Minibinder design review: a DUF3293 protein from Leptospira ognonensis

The site on this DUF3293 domain-containing protein posed a problem of mixed chemistry. A helix, a neighboring loop and a strand presented nonpolar and aromatic side chains alongside charged ones, and a 92-residue helical binder had to accommodate both.

Target sequence: MADIKSYYLATNYKVAVFTLPIRIGQIHPELEALLLSYGHTQWCYLTSWNPRSQWQELETNQSRNKELLSMIEETPSYKVFPGVGESPDGDWSEESFLILGMDEKAGYRLAVKFEQNAFVCGEKGSVAKLVMTELS

Starting binder: GLERIARKIERLAGKMTPEEAKETRMALDAQNEAISLVENGGSLRSIAFYIIPTAVPLRVSKFILGTKYKKELEDILKDAEKALKKVRRLQQ

Folding the sequences together gives this model.
Amino acid sequence: MADIKSYYLATNYKVAVFTLPIRIGQIHPELEALLLSYGHTQWCYLTSWNPRSQWQELETNQSRNKELLSMIEETPSYKVFPGVGESPDGDWSEESFLILGMDEKAGYRLAVKFEQNAFVCGEKGSVAKLVMTELS
Amino acid sequence: GLERIARKIERLAGKMTPEEAKETRMALDAQNEAISLVENGGSLRSIAFYIIPTAVPLRVSKFILGTKYKKELEDILKDAEKALKKVRRLQQ
Repeated sequence: MADIKSYYLATNYKVAVFTLPIRIGQIHPELEALLLSYGHTQWCYLTSWNPRSQWQELETNQSRNKELLSMIEETPSYKVFPGVGESPDGDWSEESFLILGMDEKAGYRLAVKFEQNAFVCGEKGSVAKLVMTELS
Repeated sequence: GLERIARKIERLAGKMTPEEAKETRMALDAQNEAISLVENGGSLRSIAFYIIPTAVPLRVSKFILGTKYKKELEDILKDAEKALKKVRRLQQ
């Protein structure tokens, strides 16, 4: 099986201000409401934890996410909310960010910079989609 | 129901500075759309569509403001969640 892609597809992409996780292939009504409220049409869901899907110590992962957040904040028009990507059975989790206003290309650049195998993004009115990166 | 929620939101927004009230006023706008839809005989699905936009900006306001206005925001959120539950039950 293509287990890594299936793994991402099964993930619950939780956001602190939501009651339901974002799910790939679905429109999320709370996310639609948030996009409308802030006047954004595009979004990304990113982490820098566990580069190349290789487990890292918590402190290292937290330090990496501080760097990721710093880079996200270089664009003042982005609106950022904390999240957690979580396995369906709760066995693992990765602290993450929902970024309103970030387009797919910007999300891809950050995902590659932080050596992430994939990230999630979408547009207002469309399903959440998984983007696989090509890391060298 | 819905009008009481709108009055609570408006009262709370009036206690806040304009910057503090941004998300709370987004919620008020959504609540007024829901009320208008009920007054015009809108469907339960359409009404539920606007209750979600009321609750989300209030959760954002609560998240941003920390402990400030926490009790008032939680009270309104409880009412909004109760209203959503009622609409969902009627759709079954």

Nothing was measured in a lab: structures and outcomes alike were computed predictions. Each design was made from, and compared with, the best one so far, called the reference. Substitutions always refer to the binder.

Design 1. With E to Y at position 23, predicted affinity fell sharply. In the binder's second helix, E23 had lain against target Y38 and hydrogen-bonded to it. The variant could not be placed reliably, but a bulky, neutral ring was presumably a poor stand-in for the carboxylate.

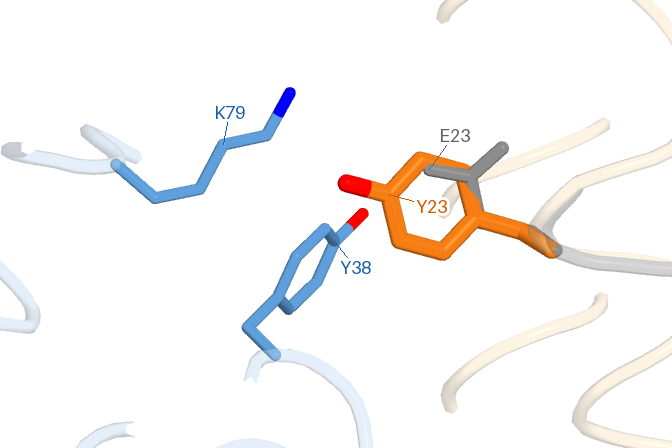
E to Y at position 23, overlaid on the reference pose near target Y38 and K79, with the old side chain gray, the new one orange and target residues blue. These views use one predicted model apiece and draw its polar contacts as dashes; a bond that most other predictions lack is treated as absent in the text.

Design 2. The bottom line on M to W at position 26 with R to A at position 59 was much poorer predicted binding. M26 had rested on target S37 and Y38, while R59, in the third helix, formed a salt bridge with target E30. No dependable complex emerged. Crowding by the rigid indole, loss of the charge pair, or both could have been responsible.

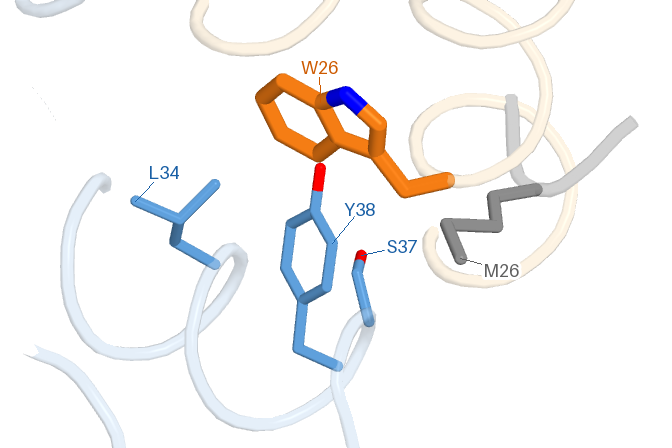
M to W at position 26, near target L34, S37 and Y38.

Design 3. Relative to the reference, I to Y at position 52 with P to L at position 57 made the modelled interaction far stronger. In the third helix, P57 had only grazed target S37, whereas L57 settled against it. Leucine offers more reach and restores the backbone NH that proline lacks, which may have steadied the helix. Y52 kept isoleucine's contact with target P29 but lost the one with E30. Elsewhere, binder E23 gained a salt bridge to target K79, and binder F49 met target L36. Both substitutions were carried forward.

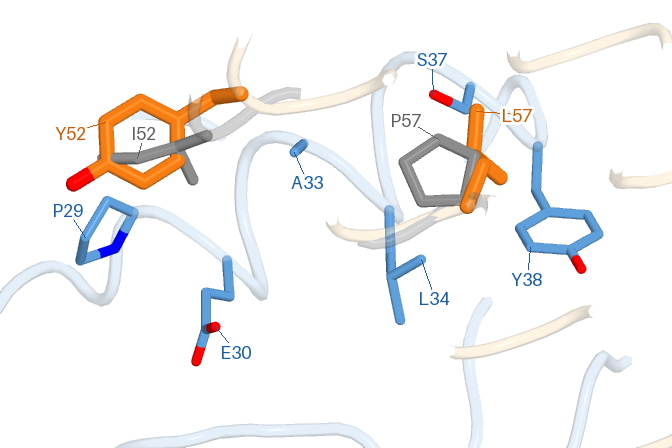
I to Y at position 52 and P to L at position 57, with target P29, E30, S37 and their neighbors.

Design 4. With P to M at position 53 and R to Q at position 88, binding was predicted to improve. P53 had touched target A33; the longer, flexible methionine covered both A33 and L36. Binder F49 also gained target E32 and A33, and binder Y52 reached target E30. Position 88, in the fourth helix, made no lasting contact before or after, so methionine was the likelier contributor, though it was not tested alone. This design became the reference.

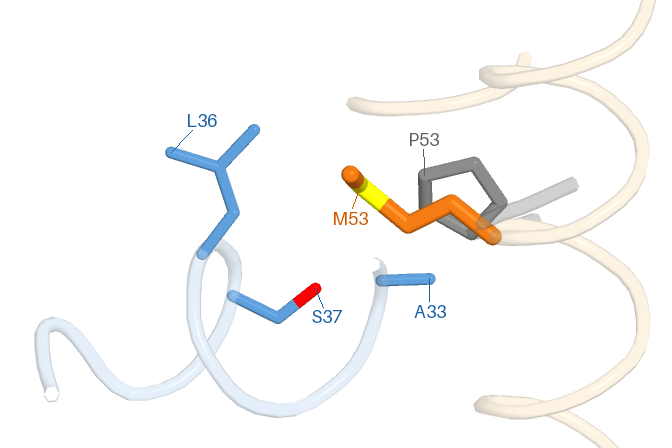
P to M at position 53, beside target A33, L36 and S37.

Design 5. The complex bearing M to R at position 53 and L to S at position 57 was likely far looser than the reference. M53 had covered target A33 and L36, and L57 had met S37; the variant gave no trustworthy pose. Arginine probably brought charge onto a nonpolar patch while serine left space unfilled, but their effects could not be separated.

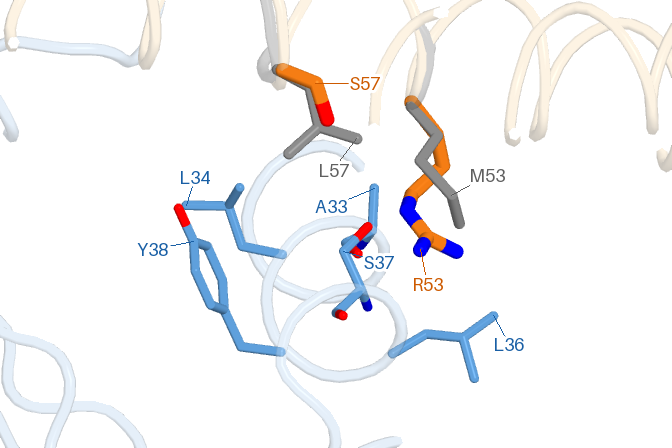
M to R at position 53 and L to S at position 57, overlaid on the reference pose by target A33, L36 and S37.

Design 6. E to R at position 23 with V to K at position 60 severely impaired predicted binding. E23 had engaged target Y38 and K79, and V60 had sat against target V17 and F81. With no credible pose, the explanation remained an inference: arginine would face a like charge at K79, and lysine would put a charge among hydrophobic side chains.

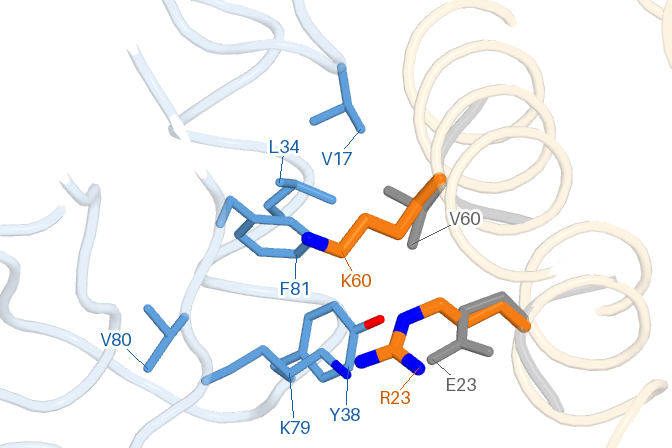
E to R at position 23 and V to K at position 60, overlaid on the reference pose near target V17, Y38, K79 and F81.

Design 7. When the binder carried L to I at position 57 and F to Y at position 63, its computed affinity dropped. I57 retained target S37 and added L34, while Y63 retained target V17 and P82 and added A16. Other contacts mostly grew, including a hydrogen bond from binder Y52 to the backbone of target E30, although binder V56 lost target F18. The contacts did not explain the decline. Isoleucine's branching near the backbone or tyrosine's hydroxyl may have carried a cost.

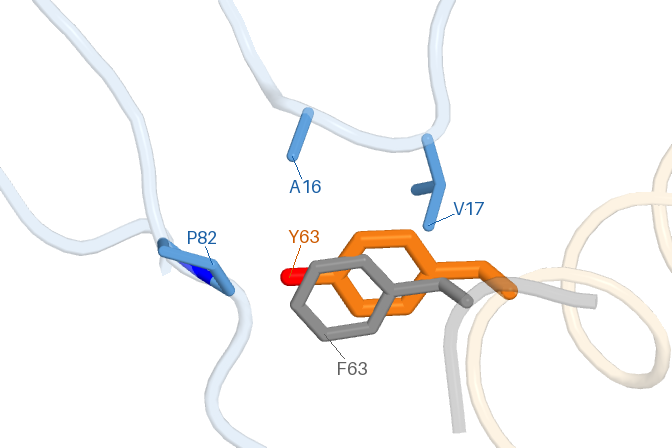
F to Y at position 63, next to target A16, V17 and P82.

Design 8. For Y to I at position 52, the verdict was greatly improved predicted binding. Both residues touched target P29 and E30, and the only new contact was between binder L57 and target L34. The compact isoleucine may have let the helix seat more closely. Because this restored the starting residue, it suggested that leucine had driven the gain in design 3. This design became the reference.

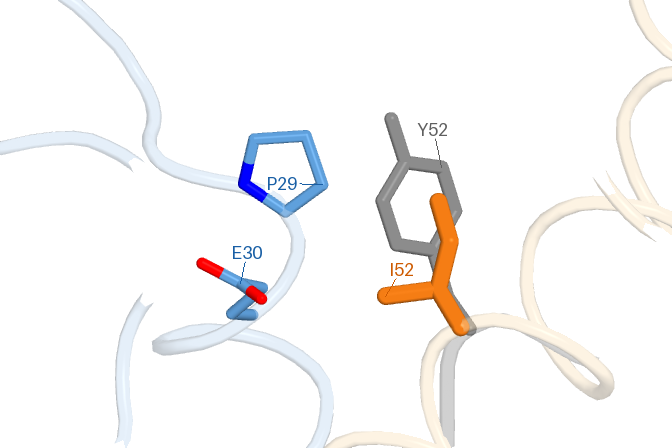
Y to I at position 52, against target P29 and E30.

Design 9. Against the new reference, V to D at position 56 made the predicted interaction far weaker. V56 had nestled among target F18, E30 and L34, and the variant found no convincing placement. Aspartate is close to valine in size, so charge was the probable cause: a carboxylate would have to shed water beside two hydrophobic residues and another acid.

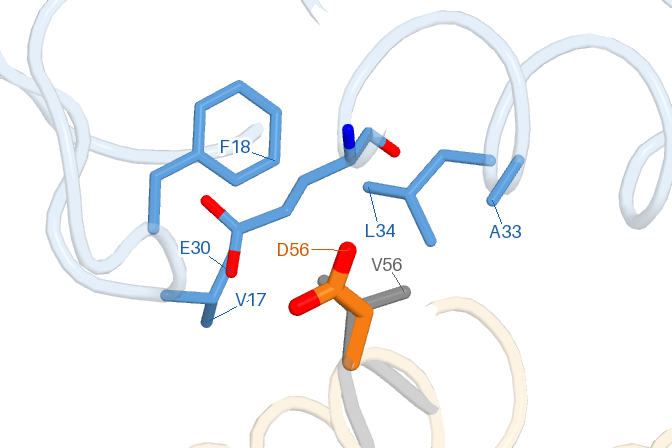
V to D at position 56, overlaid on the reference pose among target F18, E30 and L34.

Design 10. A to V at position 34 left modelled binding essentially untouched. Neither side chain at this second-helix position kept in contact with the target, so the added bulk apparently had nothing to act on. The substitution was not kept.

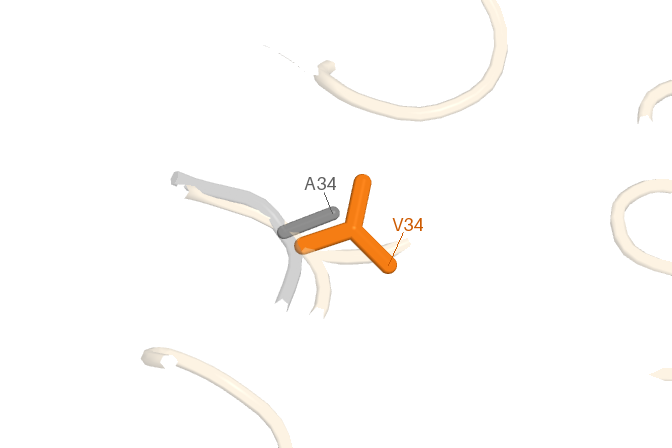
A to V at position 34, with no target residue close enough to draw.

Design 11. The complex with F to L at position 63 was likely no different in strength from the reference. Leucine reached target V17 and P82 just as phenylalanine had, suggesting that a sizeable nonpolar group sufficed without a ring. Binder V56 gained target V17, while binder L57 and V60 lost target L34. F63 was retained.

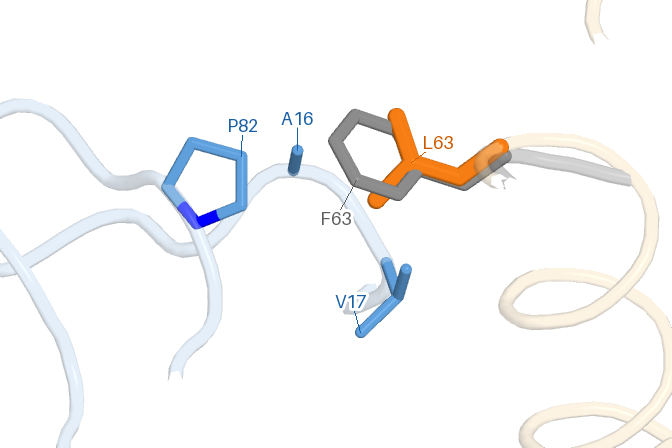
F to L at position 63, by target A16, V17 and P82.

Design 12. F to V at both positions 49 and 63 impaired computed binding. F49 had spanned target E32, A33 and L36, but V49 held none of them. V63 kept target V17 and lost P82. Binder L57 and V60 again lost target L34, though that had been harmless in design 11. Valine was probably too short at one or both ends of this contact strip.

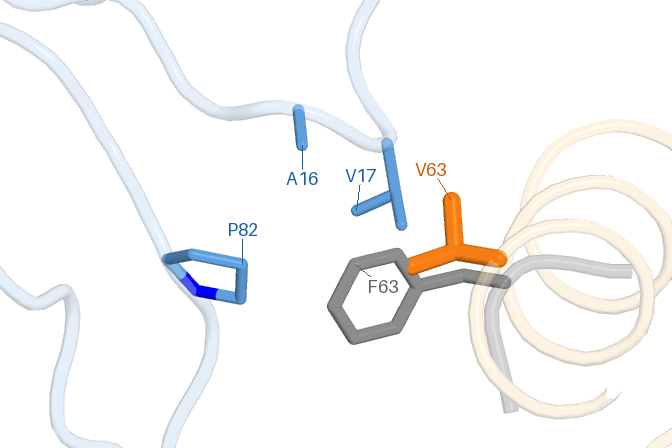
F to V at position 63, near target A16, V17 and P82.

Design 13. With E to K at position 33 and T to V at position 54, predicted affinity held steady. Neither position engaged the target before or after, which plausibly explained why even a charge reversal was tolerated. Binder L57 slipped off target L34 at no evident cost, and the reference stood.

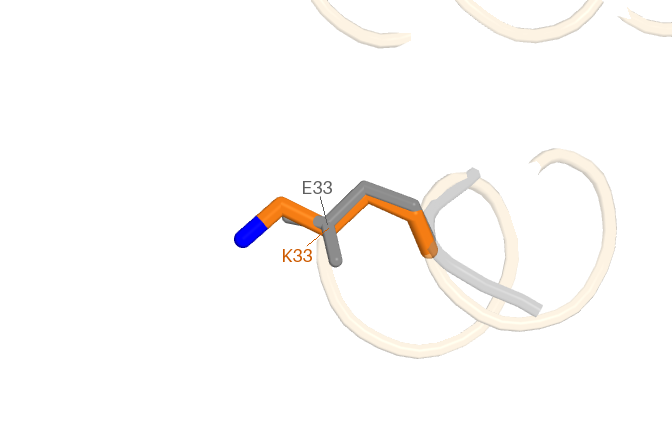
E to K at position 33, with no target residue within drawing range.

Design 14. The net result of R to E at position 45 with A to M at position 55 was unaffected binding in the prediction. Both lay in the third helix, yet neither old nor new side chains held a contact with the target. Binder L57 and V60 lost target L34, contacts that again looked marginal. Neither substitution was kept.

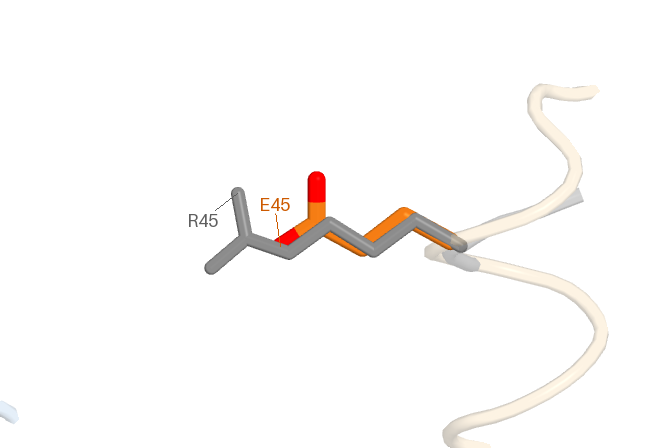
R to E at position 45, with no target residue near enough to show.

Design 15. I to Q at position 64 made the modelled interaction neither stronger nor weaker. Both residues only brushed target K79, and binder V60 lost target L34. This rim position seemed exposed enough to accept a polar amide, but the reference was unchanged.

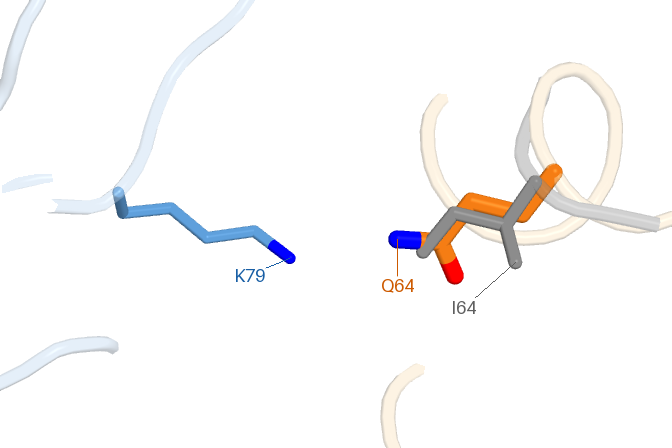
I to Q at position 64, beside target K79.

Design 16. With V to D at position 56 and F to Y at position 63, predicted binding was badly compromised. V56 had contacted target F18, E30 and L34, and F63 had contacted V17 and P82; the variant had no reliable pose. Aspartate alone had done comparable damage in design 9, so this showed only that tyrosine did not rescue it.

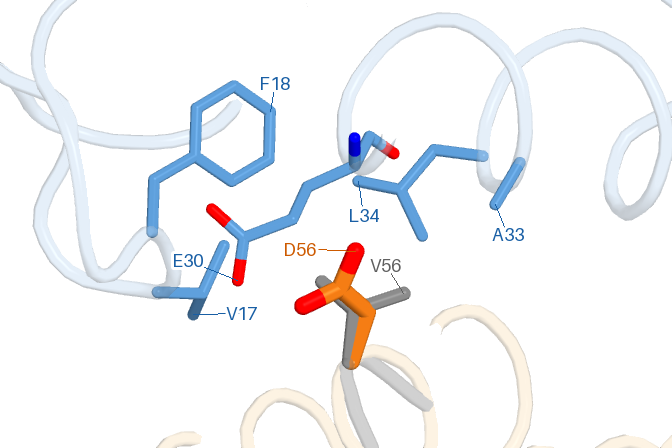
V to D at position 56, overlaid on the reference pose near target V17, F18, E30 and L34.

Design 17. The complex carrying V to Y at position 60 and F to R at position 63 was likely much looser. The binder shifted: V60 had fitted against target V17, L34 and F81, but Y60 met only P82. R63 gave up target V17 and P82 for a salt bridge with target E73. Binder V56 lost target F18, and binder L57 lost target L34. The new charge pair apparently could not repay the disrupted nonpolar packing.

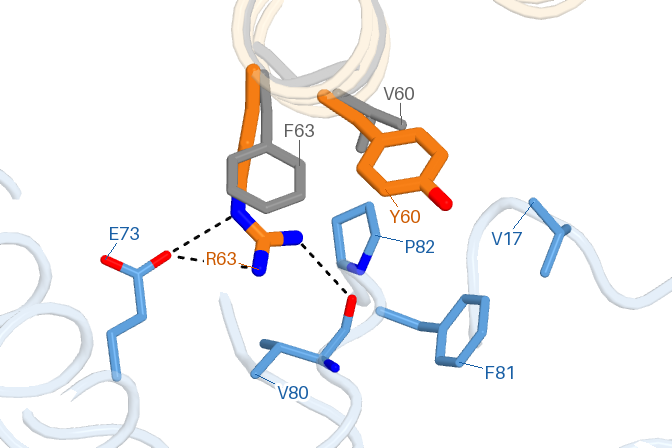
V to Y at position 60 and F to R at position 63, with the old binder overlaid on the new pose near target V17, E73, F81 and P82.

Design 18. R to V at position 59 with F to Y at position 63 strongly impaired predicted binding, and no dependable pose emerged. R59 had lain along target V17 and T19 while pairing with E30, and F63 had covered V17 and P82. Valine offers neither arginine's reach nor its charge. Both designs that removed R59 fared very poorly, but each included a second substitution, and Y63 was never tested alone.

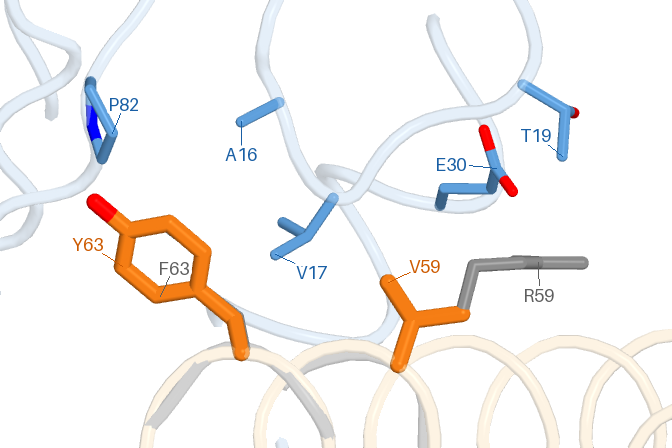
R to V at position 59 and F to Y at position 63, overlaid on the reference pose near target V17, T19, E30 and P82.

The best overall was design 8, with a confidently modelled interface and far better predicted binding than the start. It carried P to M at position 53, P to L at position 57 and R to Q at position 88.

Final binder: GLERIARKIERLAGKMTPEEAKETRMALDAQNEAISLVENGGSLRSIAFYIIMTAVLLRVSKFILGTKYKKELEDILKDAEKALKKVQRLQQ

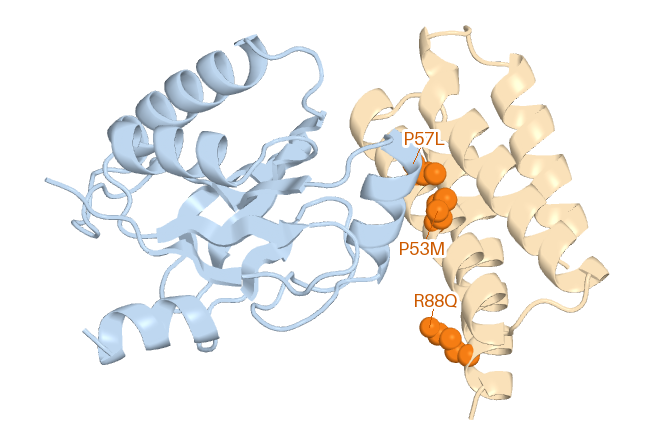
The final complex, with the target pale blue, the binder pale orange and side chains that differ from the start as orange spheres.

For this target, the predictions favored a largely nonpolar face on the binder's third helix. F49 and M53 covered target A33 and L36, I52 met P29 and E30, and L57 met L34 and S37. Compact valines at 56 and 60 fitted the patch formed by target V17, F18, L34 and F81, and F or L at 63 reached V17 and P82. The favored designs also kept M26 against target S37 and Y38, an acid at 23 for Y38 and K79, and arginine at 59 for E30.

The clearest things to avoid were aspartate at 56 and tyrosine at 23 or 52. Paired substitutions also argued, less directly, against proline at 53 or 57, charge on the nonpolar face, extra bulk at 26 or 60, and shortening 49, 59 or 63. Binder positions 33, 34, 45, 54, 55 and 64 tolerated the substitutions tried, with no predicted gain.